Mutating a minibinder against an alphaproteobacterial NUDIX protein

The target is a NUDIX domain-containing protein from Alphaproteobacteria, possibly one domain of a longer chain. Its site combines an exposed strand, an aromatic loop and a stretch near the C-terminus.

Target: MSERAMFKGVINLIIKQDDRVLLFFRNDGFFNYDGGWWVLPAGHIEQGETARDAAIREAKEELDIDIAPDDIKCVHVISNLASRTESFDFFFEVSKYTGTIRNCEGDKCADMQYFTLDEVAKLKNVVSTTRISLAGLARGEIYSECKSYRSASKEQK

Starting binder, 79 residues: MPKYYIEIENEDGIPVTVEFISSLKEAIKKGRKIAKELKEKGEYDEDDEDYDEEYYDPETDVTSFGKYPPIVRVVKLKE

Co-folded model of the target and the binder:
């Protein structure tokens, strides 16, 4: 009898200005190919939270904005087996907020910029789940899958 | 119209898309070059015979360069 699968919950924030989506440029990894990578603002779901609760909390922590529950909506989900710890990644679109967006993760995030979905589709150095979710959203899709590419020969033997 | 992308799995196990390429042949060539460049930066133990090994997995249709992060992969874009 196999054990039940365990997944972490991840939320991502889609915050638009006109037809452009906010991305962070992170450069806090041990190694990066080209100075850093673009990603949606994101965070983990903590014990006792719904995904929406986590999205609202992360918006305050990372961007210093306040979002009412009715002003944020899950628009995409990824069943993600590609990251080292497998997850369900939830993508929440923010329709309204109060406050002024600030980078509250200064030592991990070197820049923030807005991109159109077409620009993201051609963007280099972007986290794969960010690219996949936004491409899927542009096609009217609500669900995507990221499979593991770790072969048996790449696993510890 | 690209049909492939190249991703690097970074030290934290996070896949990052770094390149879009139209043909498989060019994608493999570029992926190999990127893997070599990462090796030249001293990010790997040069004595580890698996650190830059090219491997194709028929179950996923993915070609990989390296066994430990950062791992470079050539992946077919859907559609």
């Amino acid at each position: 009898m196999s054990e039940r699968a365990m997944f972490k919950g991840v939320i991502n924030l889609i915050i638009k200005q006109d037809d452009r989506v906010l991305l962070f440029f992170r450069n806090d990894g041990f190694f990066n190919y080209d100075g850093g990578w673009w990603v949606l603002p994101a965070g983990h779901i903590e014990q006792g939270e719904t995904a929406r609760d986590a999205a609202i909390r992360e918006a305050k922590e990372e961007l210093d904005i306040d979002i009412a529950p009715d002003d944020i909506k899950c628009v995409h989900v990824i069943s993600n087996l590609a990251s080292r710890t497998e997850s369900f990644d939830f993508f929440f679109e923010v329709s309204k907020y109060t406050g002024t967006i600030r980078n509250c993760e200064g030592d991990k995030c070197a820049d923030m910029q807005y991109f159109t979905l077409d620009e993201v589709a051609k963007l280099k150095n972007v986290v794969s789940t960010t690219r996949i979710s936004l491409a899927g959203l542009a096609r009217g899709e609500i669900y995507s899958e990221c499979k593991s590419y770790r072969s048996a020969s790449k696993e510890q033997k | 119209m690209p049909k492939y992308y190249i991703e690097i799995e970074n030290e934290d196990g996070i896949p990052v898309t770094v390149e879009f390429i139209s043909s498989l042949k060019e994608a493999i060539k570029k992926g190999r070059k990127i893997a070599k460049e990462l090796k030249e930066k001293g990010e790997y133990d040069e004595d580890d015979e698996d650190y830059d090994e090219e491997y194709y997995d028929p179950e996923t249709d993915v070609t990989s360069f390296g066994k430990y992060p950062p791992i470079v992969r050539v992946v077919k874009l859907k559609e």

The binder's second strand pairs with the target at Asn125, Val126 and Ser128, while other binder side chains meet target Phe30, Phe31, Tyr33 and Tyr149. All structures and changes in binding here are computed, not measured. Mutations always refer to the binder, and each design is built on and compared with the best design so far.

1. The opening mutation, p.Asp12Gln, replaces a loop residue that grazes target Arg84. The calculation rates it about even, and it is not kept. Gln12 brushes target Arg26, Asp28, Gly29 and Trp37, probably too lightly to matter.

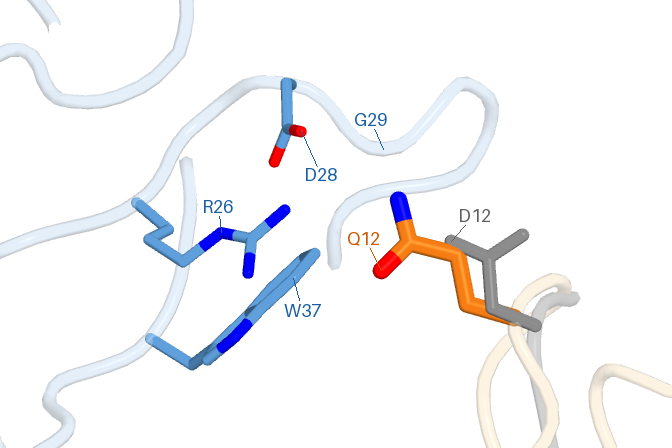
The site of p.Asp12Gln beside target Arg26, Asp28, Gly29 and Trp37, with the old side chain gray, the new one orange and the target's residues blue. Each close-up shows one of several predicted models, with close polar atoms joined by dashes; some don't hold up in repeat predictions, and the text doesn't count them.

2. In strand 1, p.Ile8Phe changes a side chain resting on target Tyr33. This is favored by the calculation and becomes the best design so far. Phe8 reaches both Tyr33 and Trp37, suggesting that the larger ring fills more of this aromatic patch.

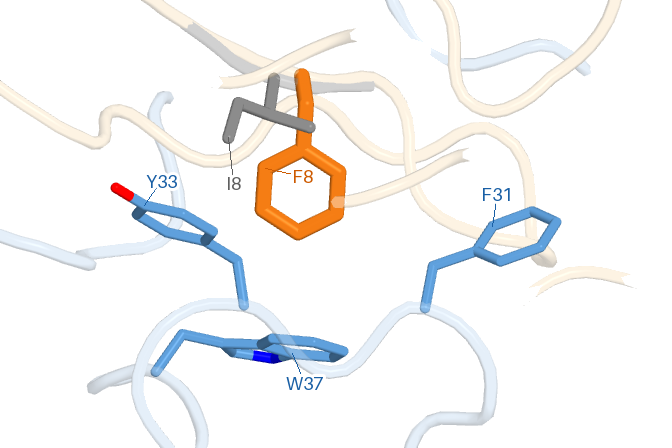
Close-up of p.Ile8Phe with target Phe31, Tyr33 and Trp37.

3. Next come p.Phe8Val and p.Thr17Arg. Phe8 lies against target Tyr33 and Trp37; Thr17, in strand 2, pairs with the backbone of target Asn125 and Val126 and hydrogen-bonds to Ser128 and Arg131. The pair is strongly disfavored, and no reliable binding mode emerges. Valine may underfill the patch, and arginine would bring bulk and positive charge beside Arg131, but the effects cannot be separated.

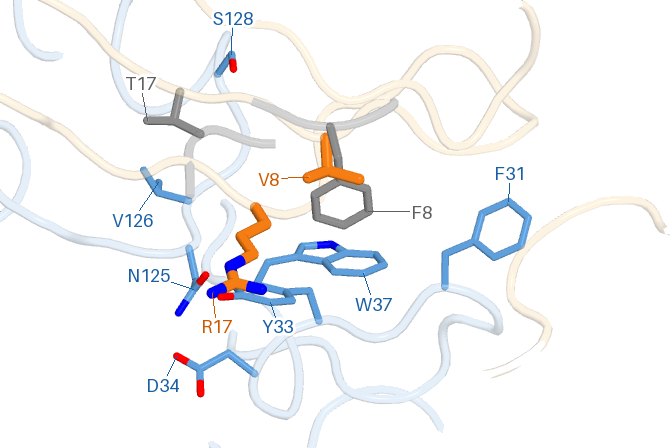
The p.Thr17Arg and p.Phe8Val variant laid onto the earlier pose, with target residues including Tyr33, Trp37, Val126 and Ser128.

4. This design combines p.Glu43Tyr, p.Asp57His and p.Pro69Ala. In loops, Glu43 skims target Phe30 and Pro69 skims Phe31 and Arg84; Asp57, in strand 3, has no lasting contact. The calculation favors the set, and all three carry forward. His57 now packs against target Tyr149, Tyr43 lightly meets Tyr33, and Ala69 sits clear. The new ring contact could explain the gain, though no mutation is tested alone.

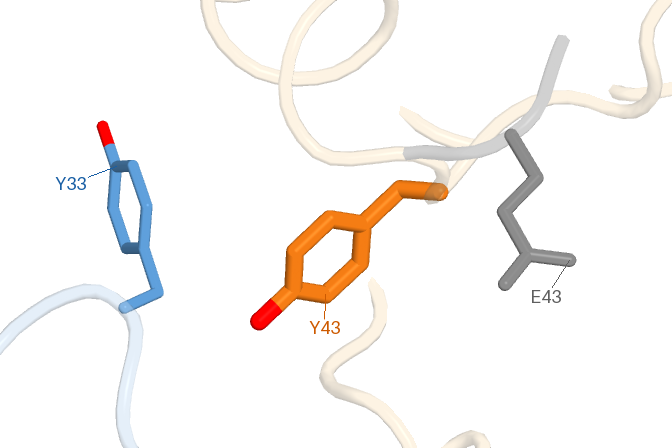
The site of p.Glu43Tyr near target Tyr33, with the old binder laid onto the new pose.

5. Both p.Phe8Asn and p.Lys41Glu alter residues that lean on target Tyr33, from strand 1 and the helix respectively. The result is heavily disfavored, with no dependable pose. A polar amide likely suits the aromatic patch poorly, and the charge reversal may add to the cost.

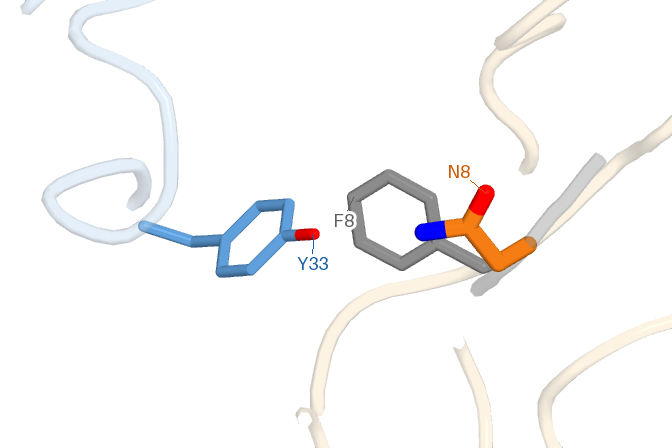
The p.Phe8Asn variant laid onto the earlier pose, beside target Tyr33.

6. Here the mutations are p.Glu11Lys, p.Val18Ala and p.Tyr68Ile. Loop residue Glu11 contacts target Phe30 and hydrogen-bonds through the backbone to Arg84, Val18 grazes Lys124 and Asn125, and Tyr68 rests on Ser151. The calculation is essentially indifferent, so none is retained. Lys11 turns to target Asp28, Ala18 meets Tyr33 and pairs with Asn125, and Ile68 loses contact. Gains and losses may simply cancel.

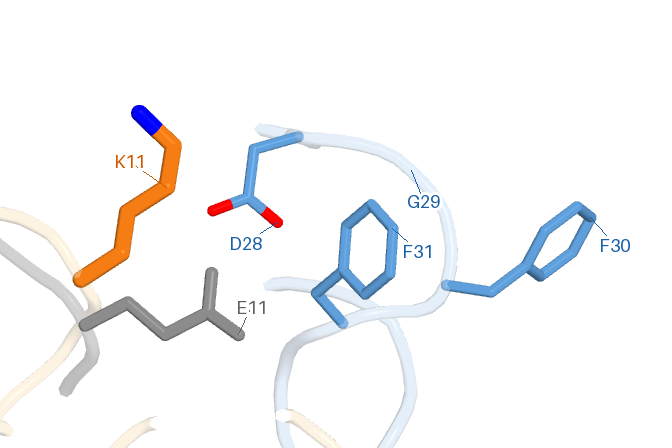
Close-up of p.Glu11Lys with target Asp28, Gly29, Phe30 and Phe31.

7. With p.Tyr5Phe, p.Ile14Thr and p.Glu59Tyr, the old residues are Tyr5 against target Arg131, Ile14 against Val127, and Glu59 away from the interface. This design is disfavored. Phe5 only brushes Arg131, Thr14 still meets Val127, and Tyr59 finds no partner. Looser packing on the arginine, or a more polar neighbor for the valine, could be responsible.

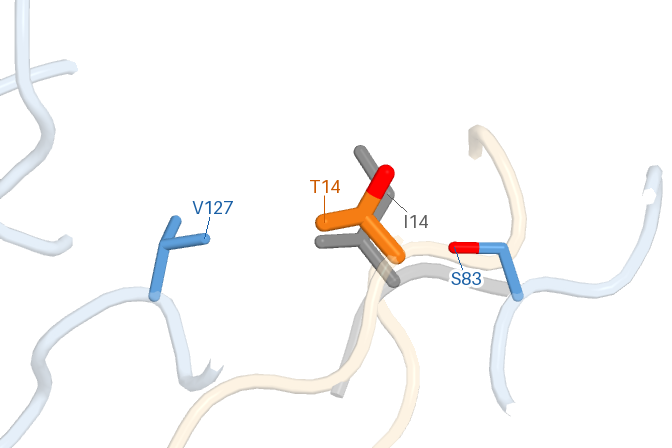
Close-up of p.Ile14Thr with target Ser83 and Val127.

8. The mutations p.Phe8Ile and p.Glu11Leu restore the original residue against target Tyr33 and replace the glutamate beside Phe30. Together they are favored by the calculation, giving a new best design so far. Ile8 covers target Phe31 and Tyr33, while Leu11 covers Phe30 and Phe31 and keeps the backbone bond to Arg84. Binder Leu38 and Pro70 also settle onto Phe31. A more continuous hydrophobic cluster is the likely benefit, though it belongs to the pair.

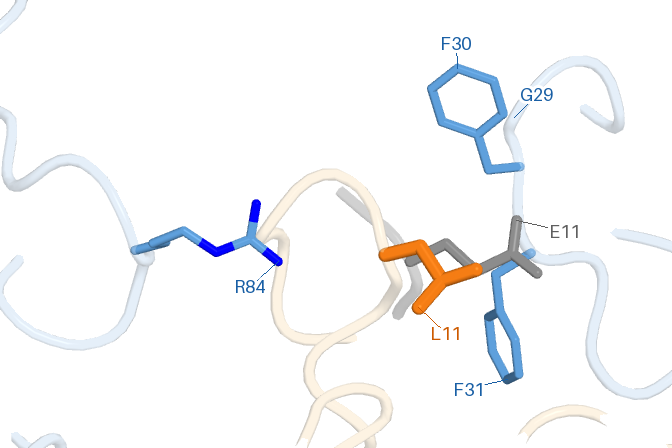
Close-up of p.Glu11Leu with target Gly29, Phe30, Phe31 and Arg84.

9. Consider p.Val18Leu, p.Lys41Glu and p.Ala69Asp. Val18 packs against target Tyr33, Lys41 just reaches it, and Ala69 grazes Arg84. The calculation disfavors this combination. Leu18 contacts Tyr33 and Asn125, Glu41 brushes Phe31, and Asp69 forms a salt bridge with target Arg150. The binder shifts, however, pulling its Ile8 and Asn10 off Phe31 and breaking its Glu19 bridge to target Lys124, which may outweigh the new contacts.

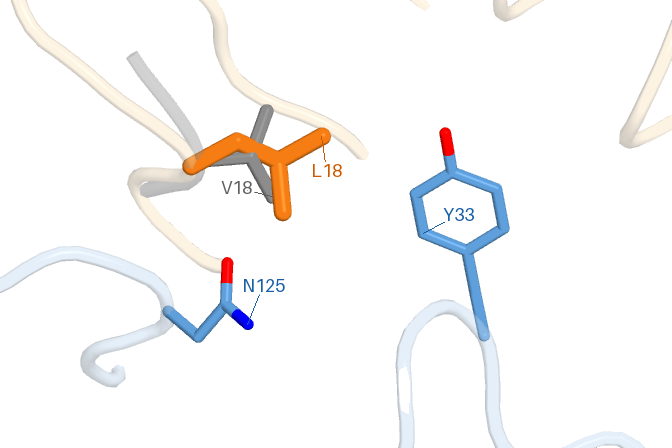
Close-up of p.Val18Leu with target Tyr33 and Asn125.

10. In p.Ile14Gln with p.Tyr68Thr, the outgoing side chains sit on target Val127 and Lys157 respectively. The design is disfavored. Gln14 makes only glancing contacts, Thr68 moves to target Lys154, and binder Leu11 leaves Phe31. As in design 7, a polar residue at 14 may be a poor match for Val127.

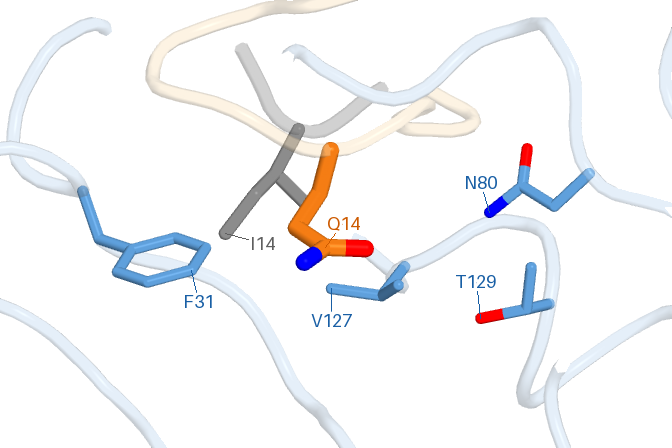
Close-up of p.Ile14Gln with target Phe31, Asn80, Val127 and Thr129.

11. Three contacts are changed by p.Glu7Tyr, p.Leu11Asp and p.His57Phe: Glu7 hydrogen-bonds to target Ser128, Leu11 covers Phe30 and Phe31, and His57 meets Tyr149. The calculation strongly disfavors them and yields no trustworthy pose. Losing the hydrogen bond or putting a short carboxylate against two phenylalanines might contribute, although longer charged residues were tolerated at 11.

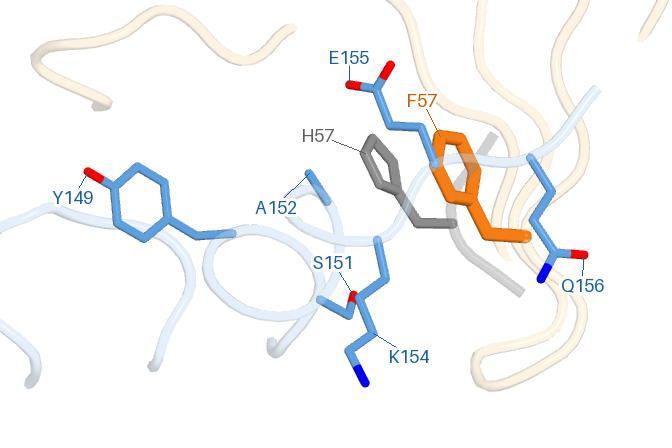
Close-up of p.His57Phe with target Tyr149, Ser151 and Lys154.

12. Now p.Leu11Glu is paired with p.Thr17Arg, altering the leucine on target Phe30 and Phe31 and the threonine bonded to Ser128 and Arg131. This is disfavored by a wide margin, without a credible pose. Earlier designs docked with Glu11, so suspicion falls on Arg17, shared with design 3. It probably cannot fit where threonine's small hydroxyl-bearing side chain does.

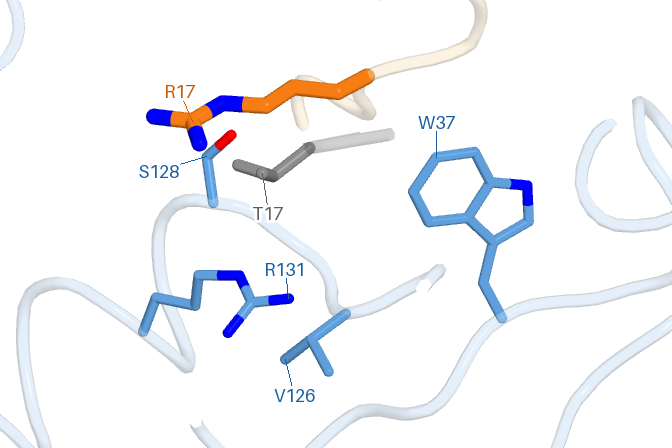
Close-up of p.Thr17Arg with target Trp37, Val126, Ser128 and Arg131.

13. The next set is p.Phe20Ile, p.Asp45Ser and p.Tyr68Asp. Phe20, in strand 2, lies against target Lys122 and Arg131; Asp45 grazes Lys157 and Tyr68 packs against it. The calculation disfavors the design. Ile20 scarcely reaches Ala121 and Arg131, and both loop residues lose contact. Aromatic faces suit long basic side chains, so removing two rings plausibly costs packing.

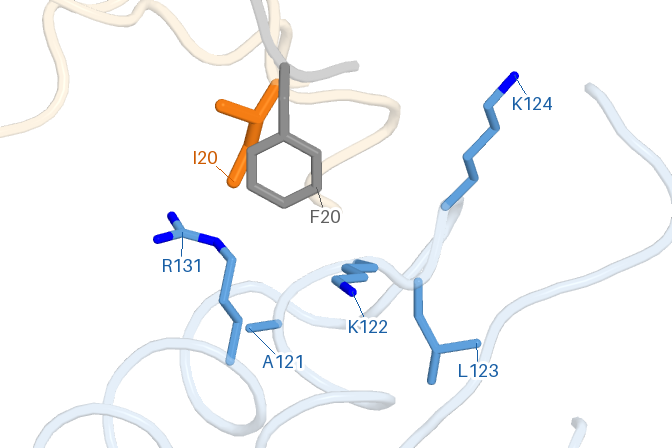
Close-up of p.Phe20Ile with target Ala121, Lys122, Leu123, Lys124 and Arg131.

14. In and near strand 3 come p.Glu53Gly, p.Tyr55Leu and p.His57Asp. Glu53 has no stable partner, Tyr55 brushes target Lys154, and His57 rests on Tyr149. The outcome is strongly disfavored. Gly53 and Leu55 make no lasting contact, Asp57 only skims Tyr149, and binder Ile8 slips off Phe31. Since Asp57 was present at the start, these contacts hardly explain so large a drop.

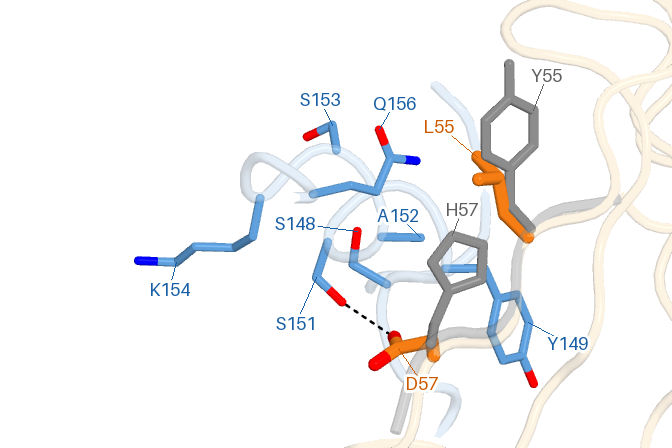
Close-up of p.His57Asp and p.Tyr55Leu with target Ser148, Tyr149, Ser151 and Lys154.

15. This design carries p.Ile8Thr, p.Ile14Asp and p.Pro15Phe. Ile8 touches target Phe31 and Tyr33, Ile14 touches Val127, and Pro15 sits on Ala82 and Ser83 while pairing with Ser128. It is disfavored by the calculation. Thr8 keeps only Tyr33, Asp14 leaves Val127, and Phe15 retains Ala82 and the pairing. Binder Leu38 and Pro70 also lose Phe31, pointing to weakened hydrophobic packing.

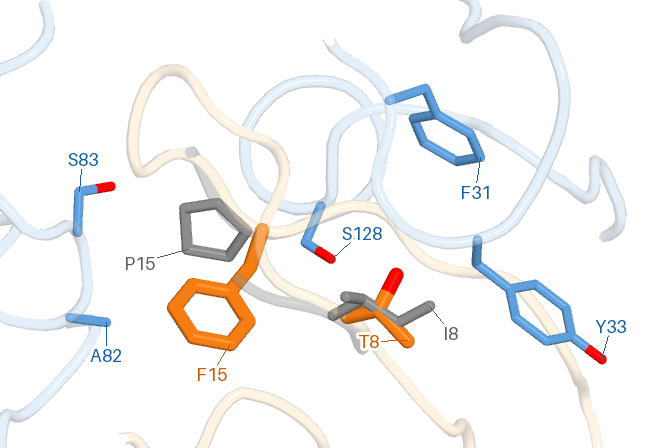
Close-up of p.Pro15Phe and p.Ile8Thr with target Phe31, Tyr33, Ala82, Ser83 and Ser128.

16. Two glutamates enter with p.Lys41Glu and p.Pro70Glu, where Lys41 grazes target Tyr33 and Pro70 packs against Phe31. The calculation comes out heavily against them. The binder shifts, with Glu70 on target Arg150, Glu41 just reaching Phe30, and the bridge to Lys124 broken. As in design 9, an acid in this loop may draw the binder toward Arg150, although both designs also carry Glu41.

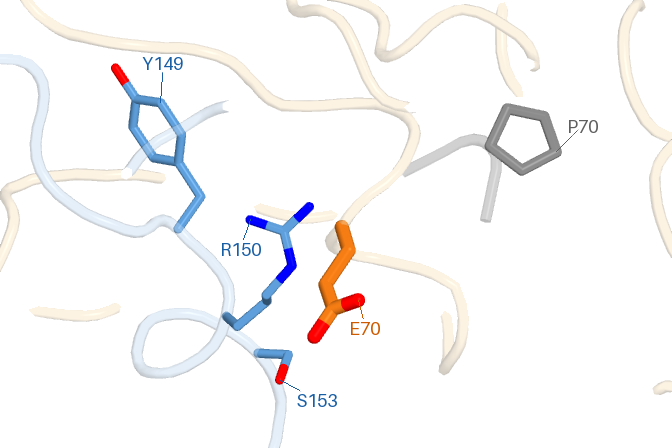
The site of p.Pro70Glu near target Tyr149, Arg150 and Ser153, with the old binder laid onto the new pose.

17. The mutations p.Asp48Glu and p.Lys78Ser replace a loop aspartate with no steady partner and a lysine that bridges to target Glu141 while lying near Arg139. The pair is disfavored. Glu48 brushes target Lys154, Ser78 is out of contact, and binder His57 leaves Tyr149. The salt bridge may have been worth more than any repulsion from Arg139.

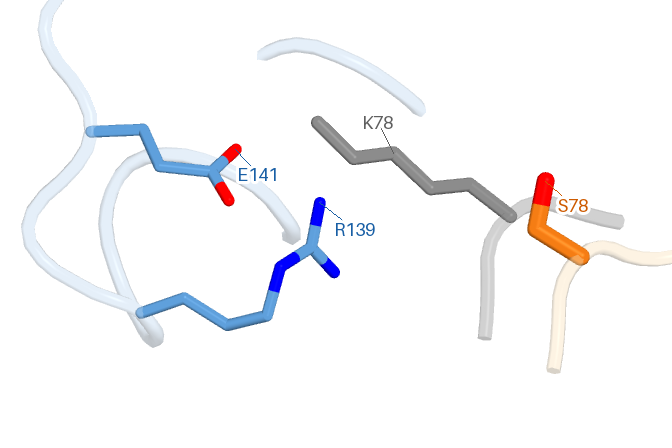
Close-up of p.Lys78Ser with target Arg139 and Glu141.

The overall best is design 8, which differs from the start by p.Glu11Leu, p.Glu43Tyr, p.Asp57His and p.Pro69Ala. The calculation strongly favors it over the starting binder and models its interface with confidence.

Final binder: MPKYYIEIENLDGIPVTVEFISSLKEAIKKGRKIAKELKEKGYYDEDDEDYDEEYYHPETDVTSFGKYAPIVRVVKLKE

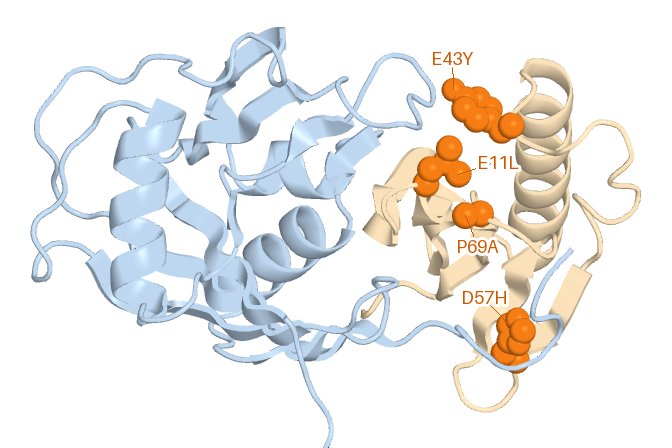
The whole final complex, with the target pale blue, the binder pale orange and side chains that differ from the start as orange spheres.

For this target, the predictions favor a paired strand with a hydrophobic cluster beside it. In the strand, they favor binder Thr17 bonding to target Ser128 and Arg131, nonpolar Ile14 on Val127, and aromatic Phe20 against Lys122 and Arg131. Target Phe30, Phe31 and Tyr33 are best covered by isoleucine or phenylalanine at binder position 8, leucine at 11, and Leu38, Tyr43 and Pro70. At the edges, the preferred design places His57 on target Tyr149 and Lys78 opposite Glu141.

The predictions argue against arginine at 17, small or polar residues at 8, polar residues at 14, glutamate at 41, and acids at 69 or 70. Each of these was tried only alongside other mutations, so the individual preferences remain inferences.